The target is 8-oxo-dGTP diphosphatase from Candidatus Roizmanbacteria: MYEQYLIVYCLAAFIIDSKNRILIVKKSSSEQIDAGMWVVPGGKVHQDEHVVDALKREVKEEVGLSVVSFQWIGEDVFKNSGKYFHGAHFMCKVKSSKKIVLENKLEDFRWITKNEVDGFQIPKGIKRDILNVFKNYRLQ

The starting binder is a 115-residue nanobody: QVQLQESGGGLVQAGGSLRLSCAVSGISFSGSSMYWYRQAPGKQRELVAIITKKGSIDYADSAKGRFTISRDNTKNTVYLQMDNLKPEDTAVYYCNALYNSDEYWGQGTQVTVSS

A model of the two together, with the target as the first chain:
């Protein structure tokens, strides 16, 4: 008999444009997690949903972009409100990076270079992940 | 034509203050998120401060507590008040606007802080 765990399956999308910039989005100050901070697009995988379909759905919903290629680049595990979150991390390219349409809970967006990362208020774990993408994955 | 025109730079002694202004025309200022960047000699351009179109404000660690960003939508102008200036703040300061997914840059204004 297996023990039951409260696990939330989620994803993070490290979206790269043709200029080797990563898309970050600013969360509303009214959000529960990382309020007012800059993060990457992402969200929960729905019940009965494959993670790649969730990736495409979340990117489209949050920033209005269409994923055309993706690569699993790792995972993160963190605890919040008594639940363990297992986050699948994807590097992805989009059909066009030119027309961002933000979901209501997002206040702003920016395409950033490696040199700009330290200037933005990004949660430590997300900043580490962004820097790892710039360091370890060739995007061209 | 979109124009971002910075002003208010100059030479100032360490510990002094300057107020930079950036007047914006050719786009909806109230619909734009506004940024200040700077570039010191031999260094990469770096973010200094953000004021979004919704009025949320962020500062880079180097600016926090000393610099204040603000905007006046009636004058289509974003400001950077810089207090307690240090020689390390010497740079060209650039105004940047994000409007409808497009970026616009000013020509920059020189700030020189003497020791």
């Amino acid at each position: 008999m297996y023990e039951q765990y409260l696990i939330v399956y989620c994803l993070a999308a490290f979206i790269i444009d043709s200029k080797n910039r990563i898309l970050i989005v600013k969360k509303s100050s009214s959000e529960q997690i990382d309020a007012g901070m800059w993060v990457v697009p992402g969200g929960k995988v729905h019940q009965d949903e494959h993670v790649v379909d969730a990736l495409k759905r979340e990117v489209k919903e949050e920033v209005g972009l269409s994923v055309v290629s993706f690569q699993w680049i790792g995972e993160d595990v963190f605890k919040n409100s008594g639940k363990y979150f297992h986050g699948a991390h994807f590097m992805c390219k989009v059909k066009s990076s030119k027309k961002i349409v933000l979901e209501n809970k997002l206040e702003d967006f920016r395409w950033i270079t490696k040199n700009e990362v330290d200037g933005f208020q990004i949660p430590k774990g997300i900043k580490r992940d962004i820097l790892n993408v710039f360091k370890n994955y060739r995007l061209q | 034509q979109v124009q971002l025109q910075e002003s208010g730079g100059g030479l100032v002694q360490a510990g002094g203050s300057l107020r930079l202004s950036c007047a914006v025309s050719g786009i909806s200022f109230s619909g734009s998120s506004m940024y200040w960047y700077r570039q010191a000699p031999g260094k990469q351009r770096e973010l200094v401060a953000i004021i979004t179109k919704k009025g949320s404000i962020d500062y880079a660690d180097s600016a926090k507590g000393r610099f204040t960003i603000s905007r006046d939508n009636t004058k289509n102008t974003v400001y950077l008040q810089m207090d307690n200036l240090k020689p390390e703040d010497t740079a060209v300061y650039y105004c940047n606007a994000l409007y409808n997914s497009d970026e616009y840059w000013g020509q920059g204004t020189q700030v020189t802080v003497s020791s």

The site centers on a target strand carrying E107, D108, F109 and R110, which the binder meets with mostly polar side chains. Nearby, target W38 and F120 offer an aromatic patch and K26 a positive charge, all within reach of CDR2, while CDR3 extends to the target loop around I100. Residues are numbered sequentially along each chain, without an antibody numbering scheme. Nothing here is measured: structures and outcomes alike are computational predictions.

Each variant is built on the current lead, initially the starting design.

## I50F with E103R

Do I50F in CDR2 and E103R in CDR3 make this nanobody a weaker binder? Yes, it is predicted to be far weaker.

Binder I50 rests against target W38 and F120, and binder E103 forms a salt bridge with target R110. The variant has no reliable placement on the target. A bulky ring may crowd the aromatic patch, and arginine may repel R110, but the two effects cannot be separated here.

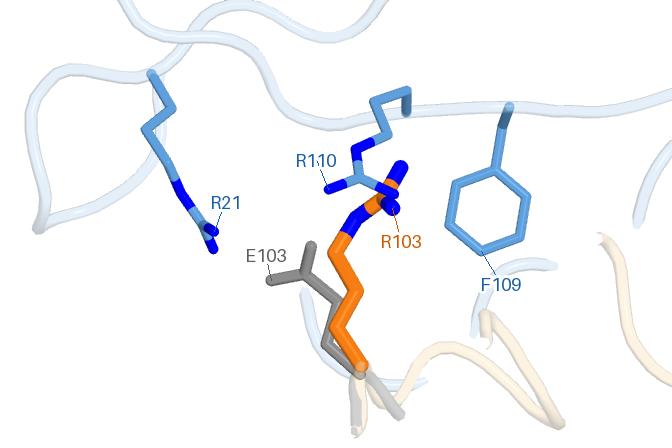
E103R near target F109 and R110, overlaid on the lead's pose, with the old side chain gray, the new one orange and target residues blue. The close-ups each come from a single predicted structure, whose polar contacts are dashed; some don't hold up in repeat predictions, and the text doesn't count them.

## D58M

Is the D58M variant a stronger or weaker binder than the current lead? Much weaker, by prediction.

This CDR2 aspartate makes a salt bridge with target K26 and a hydrogen bond with target W38. Methionine is uncharged and a poor hydrogen-bond partner, which may be why no convincing complex emerges.

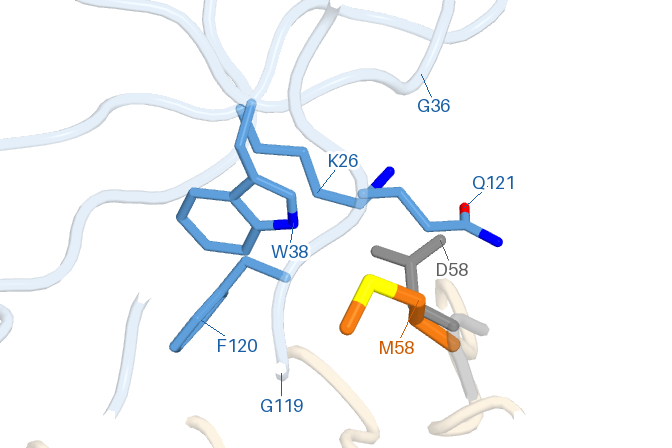
D58M beside target K26, W38 and Q121.

## I50G

Assume I50G is introduced. Is binding predicted to drop? Yes, sharply.

Glycine removes the side chain that covers target W38 and F120, and the binder's position becomes uncertain. It probably leaves a hollow against those rings and may also loosen CDR2.

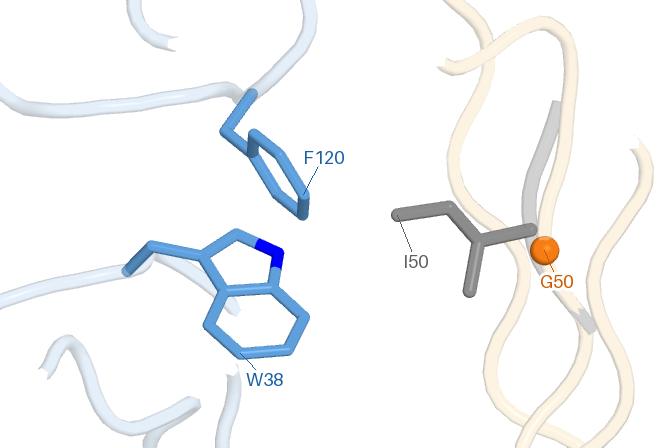
I50G with target W38 and F120.

## S101D

Suppose S101D goes into CDR3. What happens to binding? Probably little: it is predicted to stay about level.

Serine hydrogen-bonds to the backbone of target I100. Aspartate keeps that bond, adds one to the backbone of target K99 and lies against target K98. The extra contacts bring no clear advantage, perhaps because taking a charged group out of water has a cost. The lead keeps serine.

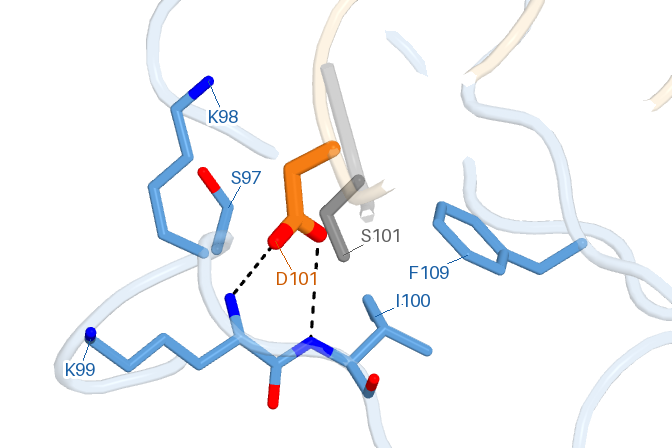
S101D alongside target K98, K99 and I100.

## L98D

Does L98D in CDR3 weaken the binder? Yes, the predicted loss is large.

Leucine leans on the ring of target F109, whereas the aspartate variant finds no dependable fit. A likely reason is that a short acid covers the ring poorly and brings negative charge close to target D108.

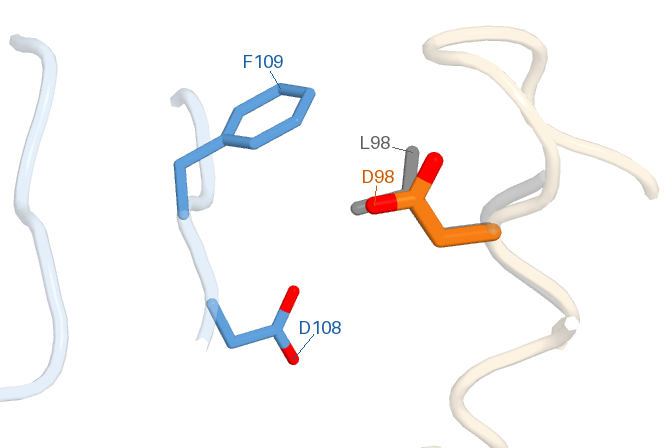
L98D overlaid on the lead's pose, with target D108 and F109.

## Y35Q with I50Y

Is a variant with Y35Q in CDR1 and I50Y in CDR2 stronger or weaker than the current lead? Its computed binding is far weaker.

Binder Y35 hydrogen-bonds to target D108 while lying against target R110, and binder I50 occupies the aromatic patch. Glutamine gives up a ring at one position and tyrosine adds bulk at the other. Either could explain why the complex can no longer be modelled with confidence.

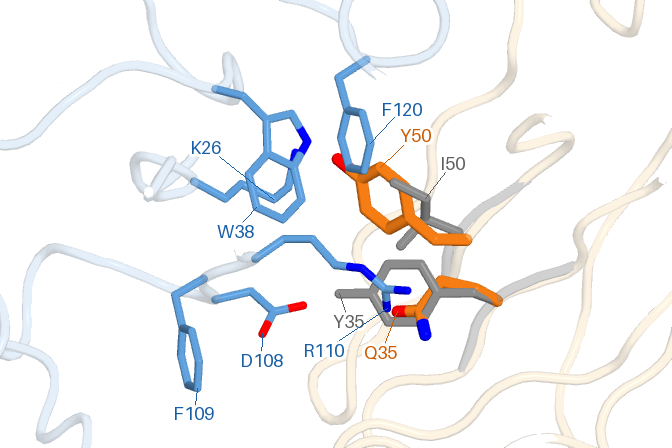
Y35Q and I50Y overlaid on the lead's pose, among target W38, D108, R110 and F120.

## Y35H

Assume the only change is Y35H. Is binding expected to fall? Yes, the prediction is a steep fall.

Histidine is aromatic and can form hydrogen bonds, yet no clear binding arrangement results. It may be too short to reach target D108 while resting on target R110, as tyrosine does.

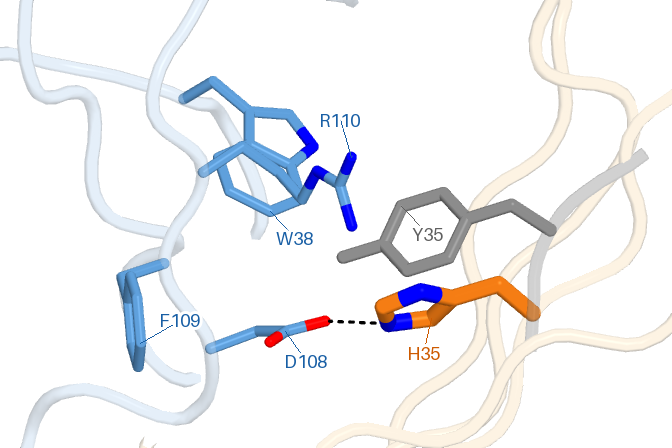
Y35H near target D108 and R110.

## S33H with S101L

Suppose the binder takes S33H in CDR1 and S101L in CDR3. How does binding respond? It is predicted to weaken greatly.

Both serines make hydrogen bonds, S33 to target D108 and S101 to the backbone of target I100. Histidine may be too large for the first role, and leucine's side chain cannot fill the second. With both changed and no trustworthy pose, neither can be singled out.

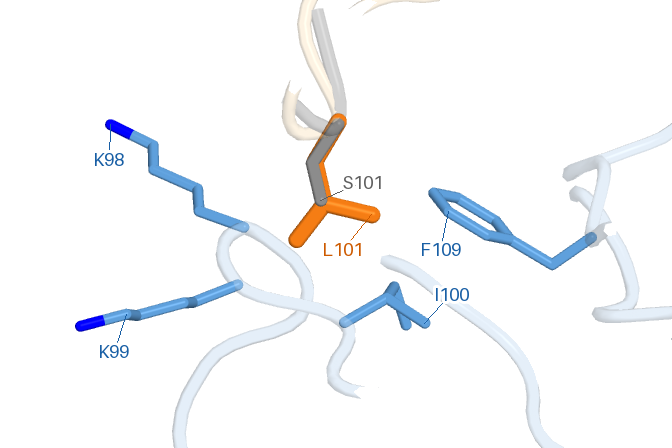
S101L overlaid on the lead's pose, near target K99, I100 and F109.

## S33G

Does S33G make a weaker binder? Yes, a much weaker one in the prediction.

Glycine lacks the hydroxyl that bonds to target D108, and the modelled binder does not settle into a definite position. That small polar contact appears to matter, though added flexibility in CDR1 could contribute too.

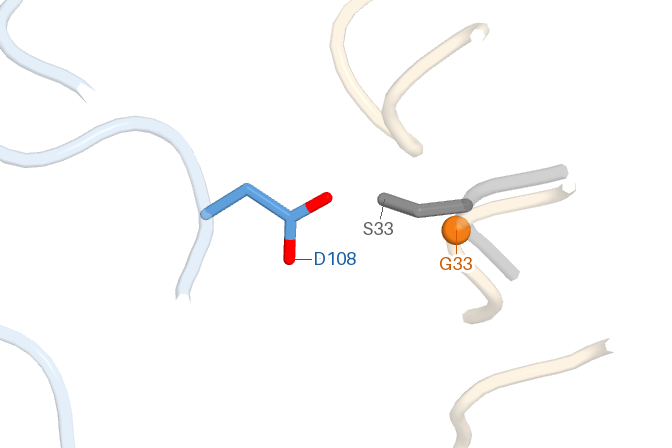
S33G beside target D108.

## L98H

Is the L98H variant stronger or weaker than the current lead? It is predicted to be stronger, and it becomes the lead.

Like leucine, histidine sits against target F109, but it also hydrogen-bonds to target D108. A side chain that suits both a ring and an acid plausibly explains the gain, and the contrast with L98D.

Other contacts shift as well. Binder T52 trades its contact with target D108 for a hydrogen bond to target E107, and binder K54 bonds to the backbone of target N104. Binder Y37 loses its packing against target R110 and its bond to target E116.

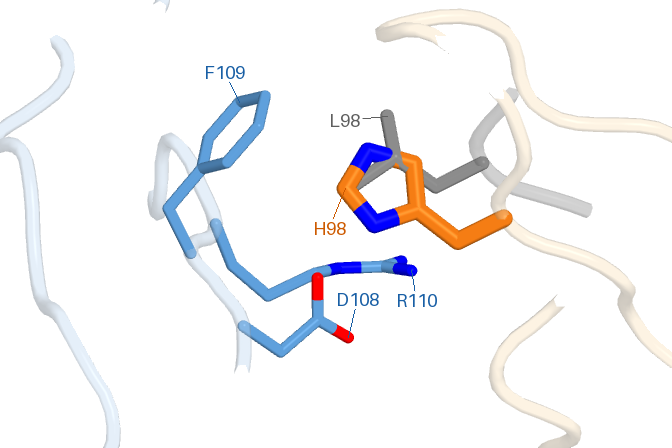
L98H with target D108, F109 and R110.

## D58Y with H98E

Assume D58Y and H98E are made together. Is binding predicted to drop? Yes, by a wide margin.

Tyrosine cannot reproduce the salt bridge from binder D58 to target K26. Glutamate puts an acid where histidine bonds to target D108, inviting repulsion. No reliable pose remains, and both changes are suspects, since they echo D58M and L98D.

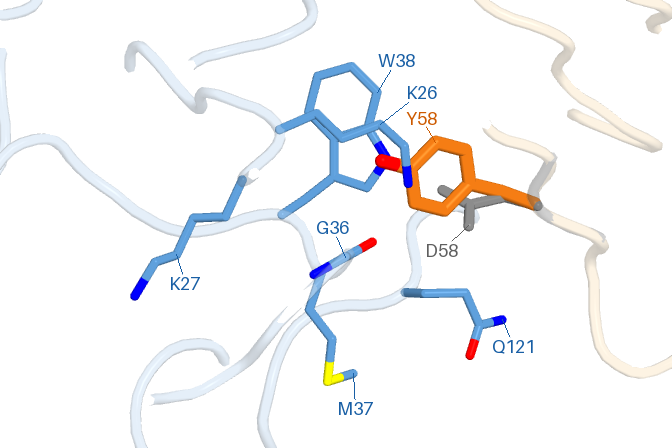
D58Y overlaid on the lead's pose, near target K26, W38 and Q121.

## I50Y

Suppose I50Y is introduced by itself. What happens to binding? It is expected to weaken severely.

Isoleucine touches both target W38 and F120. Tyrosine stays against W38 and even hydrogen-bonds to it, but loses F120. Although binder S101 gains a bond to the backbone of target K98, binder T52 and K54 lose their bonds to target E107 and N104, and binder D58 loses its salt bridge. The larger ring seems to push CDR2 out of alignment.

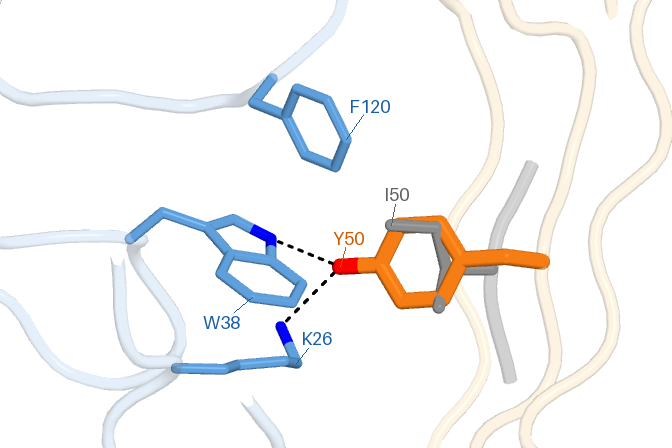
I50Y among target K26, W38 and F120.

## Y35F

Does Y35F weaken the binder's hold? Yes, the computed hold is far weaker.

Phenylalanine keeps the ring that meets target R110 and lacks only the hydroxyl that bonds to target D108. Even so, the binder cannot be placed with confidence, which suggests that the hydroxyl is central to this position.

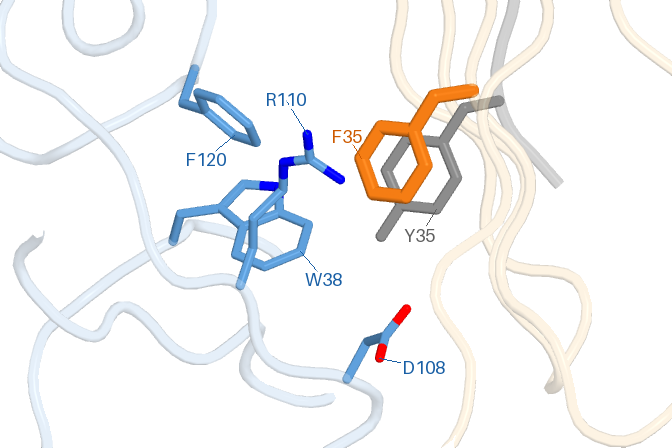
Y35F near target W38, D108 and R110.

## Y35G

Is the Y35G variant stronger or weaker than the current lead? Far weaker, as modelled.

Glycine offers neither a hydroxyl for target D108 nor a ring for target R110, and it yields no well-defined complex. Together with Y35H and Y35F, this points to a need for tyrosine's particular reach and polar tip.

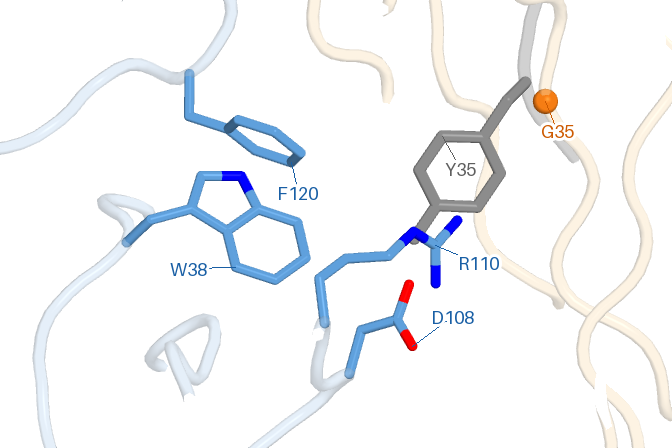
Y35G with target D108, R110 and F120.

## D58N

Assume D58N is introduced. Is binding predicted to decline? Yes, steeply.

Asparagine has nearly the shape of aspartate and still hydrogen-bonds to target W38. However, the salt bridge with target K26 becomes an ordinary hydrogen bond, and a contact with target Q121 disappears. Such a close substitution suggests that the negative charge itself matters, and methionine and tyrosine lack it too.

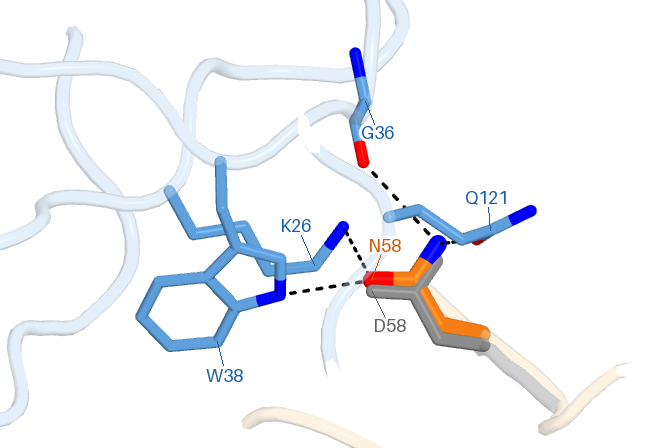
D58N beside target K26, W38 and Q121.

## E103D

Suppose E103D goes into CDR3. What becomes of binding? It is predicted to improve, so the change joins L98H in the lead.

Glutamate both lies against target R110 and forms a salt bridge with it, while aspartate keeps only the bridge. The contacts alone do not explain the gain. Possibly the shorter side chain gives up less freedom of movement when it pairs with the arginine.

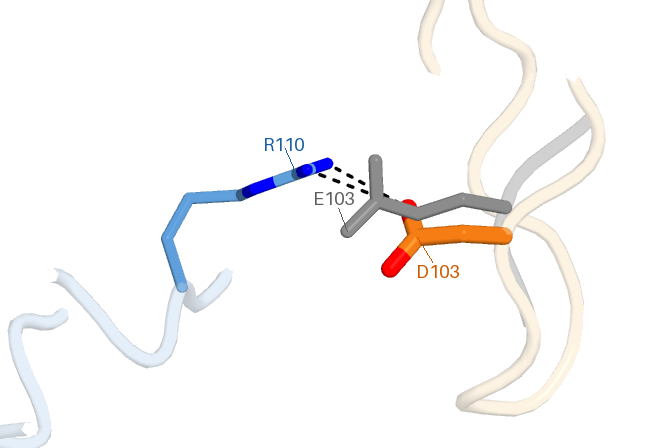
E103D with target R110.

## T52F

Does T52F in CDR2 make a weaker binder? Yes, predicted binding is much weaker.

Threonine touches target K26 and hydrogen-bonds to target E107. Phenylalanine loses that bond and spreads over target K26, W38 and D108. Meanwhile, binder I50 and D58 lose their contacts with W38, and binder Q44 loses its hydrogen bond to target N115. The ring appears to gain its contacts by displacing its neighbors.

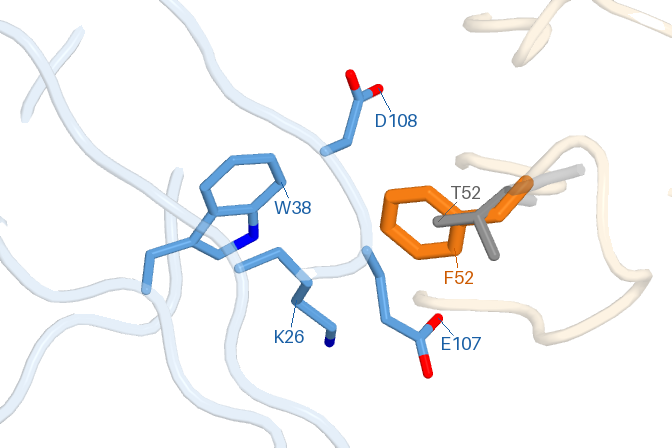
T52F among target K26, W38, E107 and D108.

## S28T with S101N

Is a variant with S28T in CDR1 and S101N in CDR3 stronger or weaker than the current lead? Stronger, by prediction, and both changes are kept.

Binder position 28 has no consistent contact with the target before or after. Binder S101 by now only grazes the target, whereas asparagine nestles against target K99, I100 and F109 and hydrogen-bonds to the I100 backbone. Binder H98 also gains a bond to the backbone of target F109. The visible differences lie in CDR3, but neither change is tested alone, so the gain belongs to the pair.

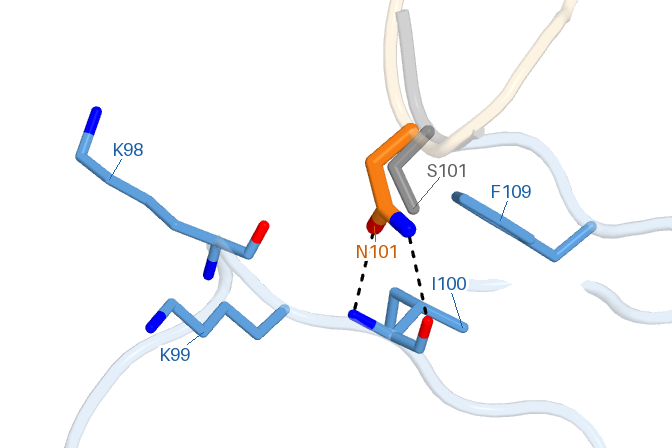
S101N alongside target K99, I100 and F109.

## What the predictions favor

The best design overall carries S28T, L98H, S101N and E103D. Its interface is modelled with confidence, and it is predicted to bind far better than the start.

Its sequence is: QVQLQESGGGLVQAGGSLRLSCAVSGITFSGSSMYWYRQAPGKQRELVAIITKKGSIDYADSAKGRFTISRDNTKNTVYLQMDNLKPEDTAVYYCNAHYNNDDYWGQGTQVTVSS

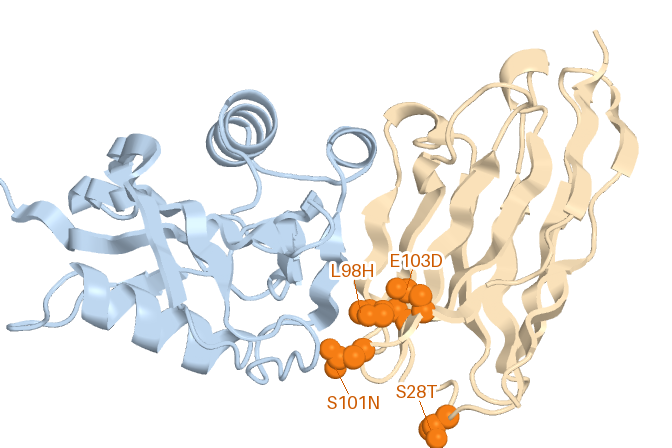
The final complex, with the target pale blue, the binder pale orange and side chains that differ from the start as orange spheres.

The predictions favor a binder that surrounds target D108 with hydrogen-bond partners: serine at 33, tyrosine at 35 and histidine at 98, which also covers target F109. They favor acids opposite the target's positive charges, with aspartate at binder 58 facing K26 and at binder 103 facing R110.

In CDR2, moderate size fares best, with isoleucine at 50 on target W38 and F120, and threonine at 52 bonding to target E107. Binder position 101 accepts several polar side chains that can reach the backbone of target I100, with asparagine favored in company with S28T.

The predictions argue against aromatic bulk at binder 50 or 52, glycine at 33, 35 or 50, and losing the hydroxyl at 35. They also disfavor a neutral residue at 58 and an acid at 98. Judge any new contact by whether the surrounding hydrogen bonds and salt bridges survive it.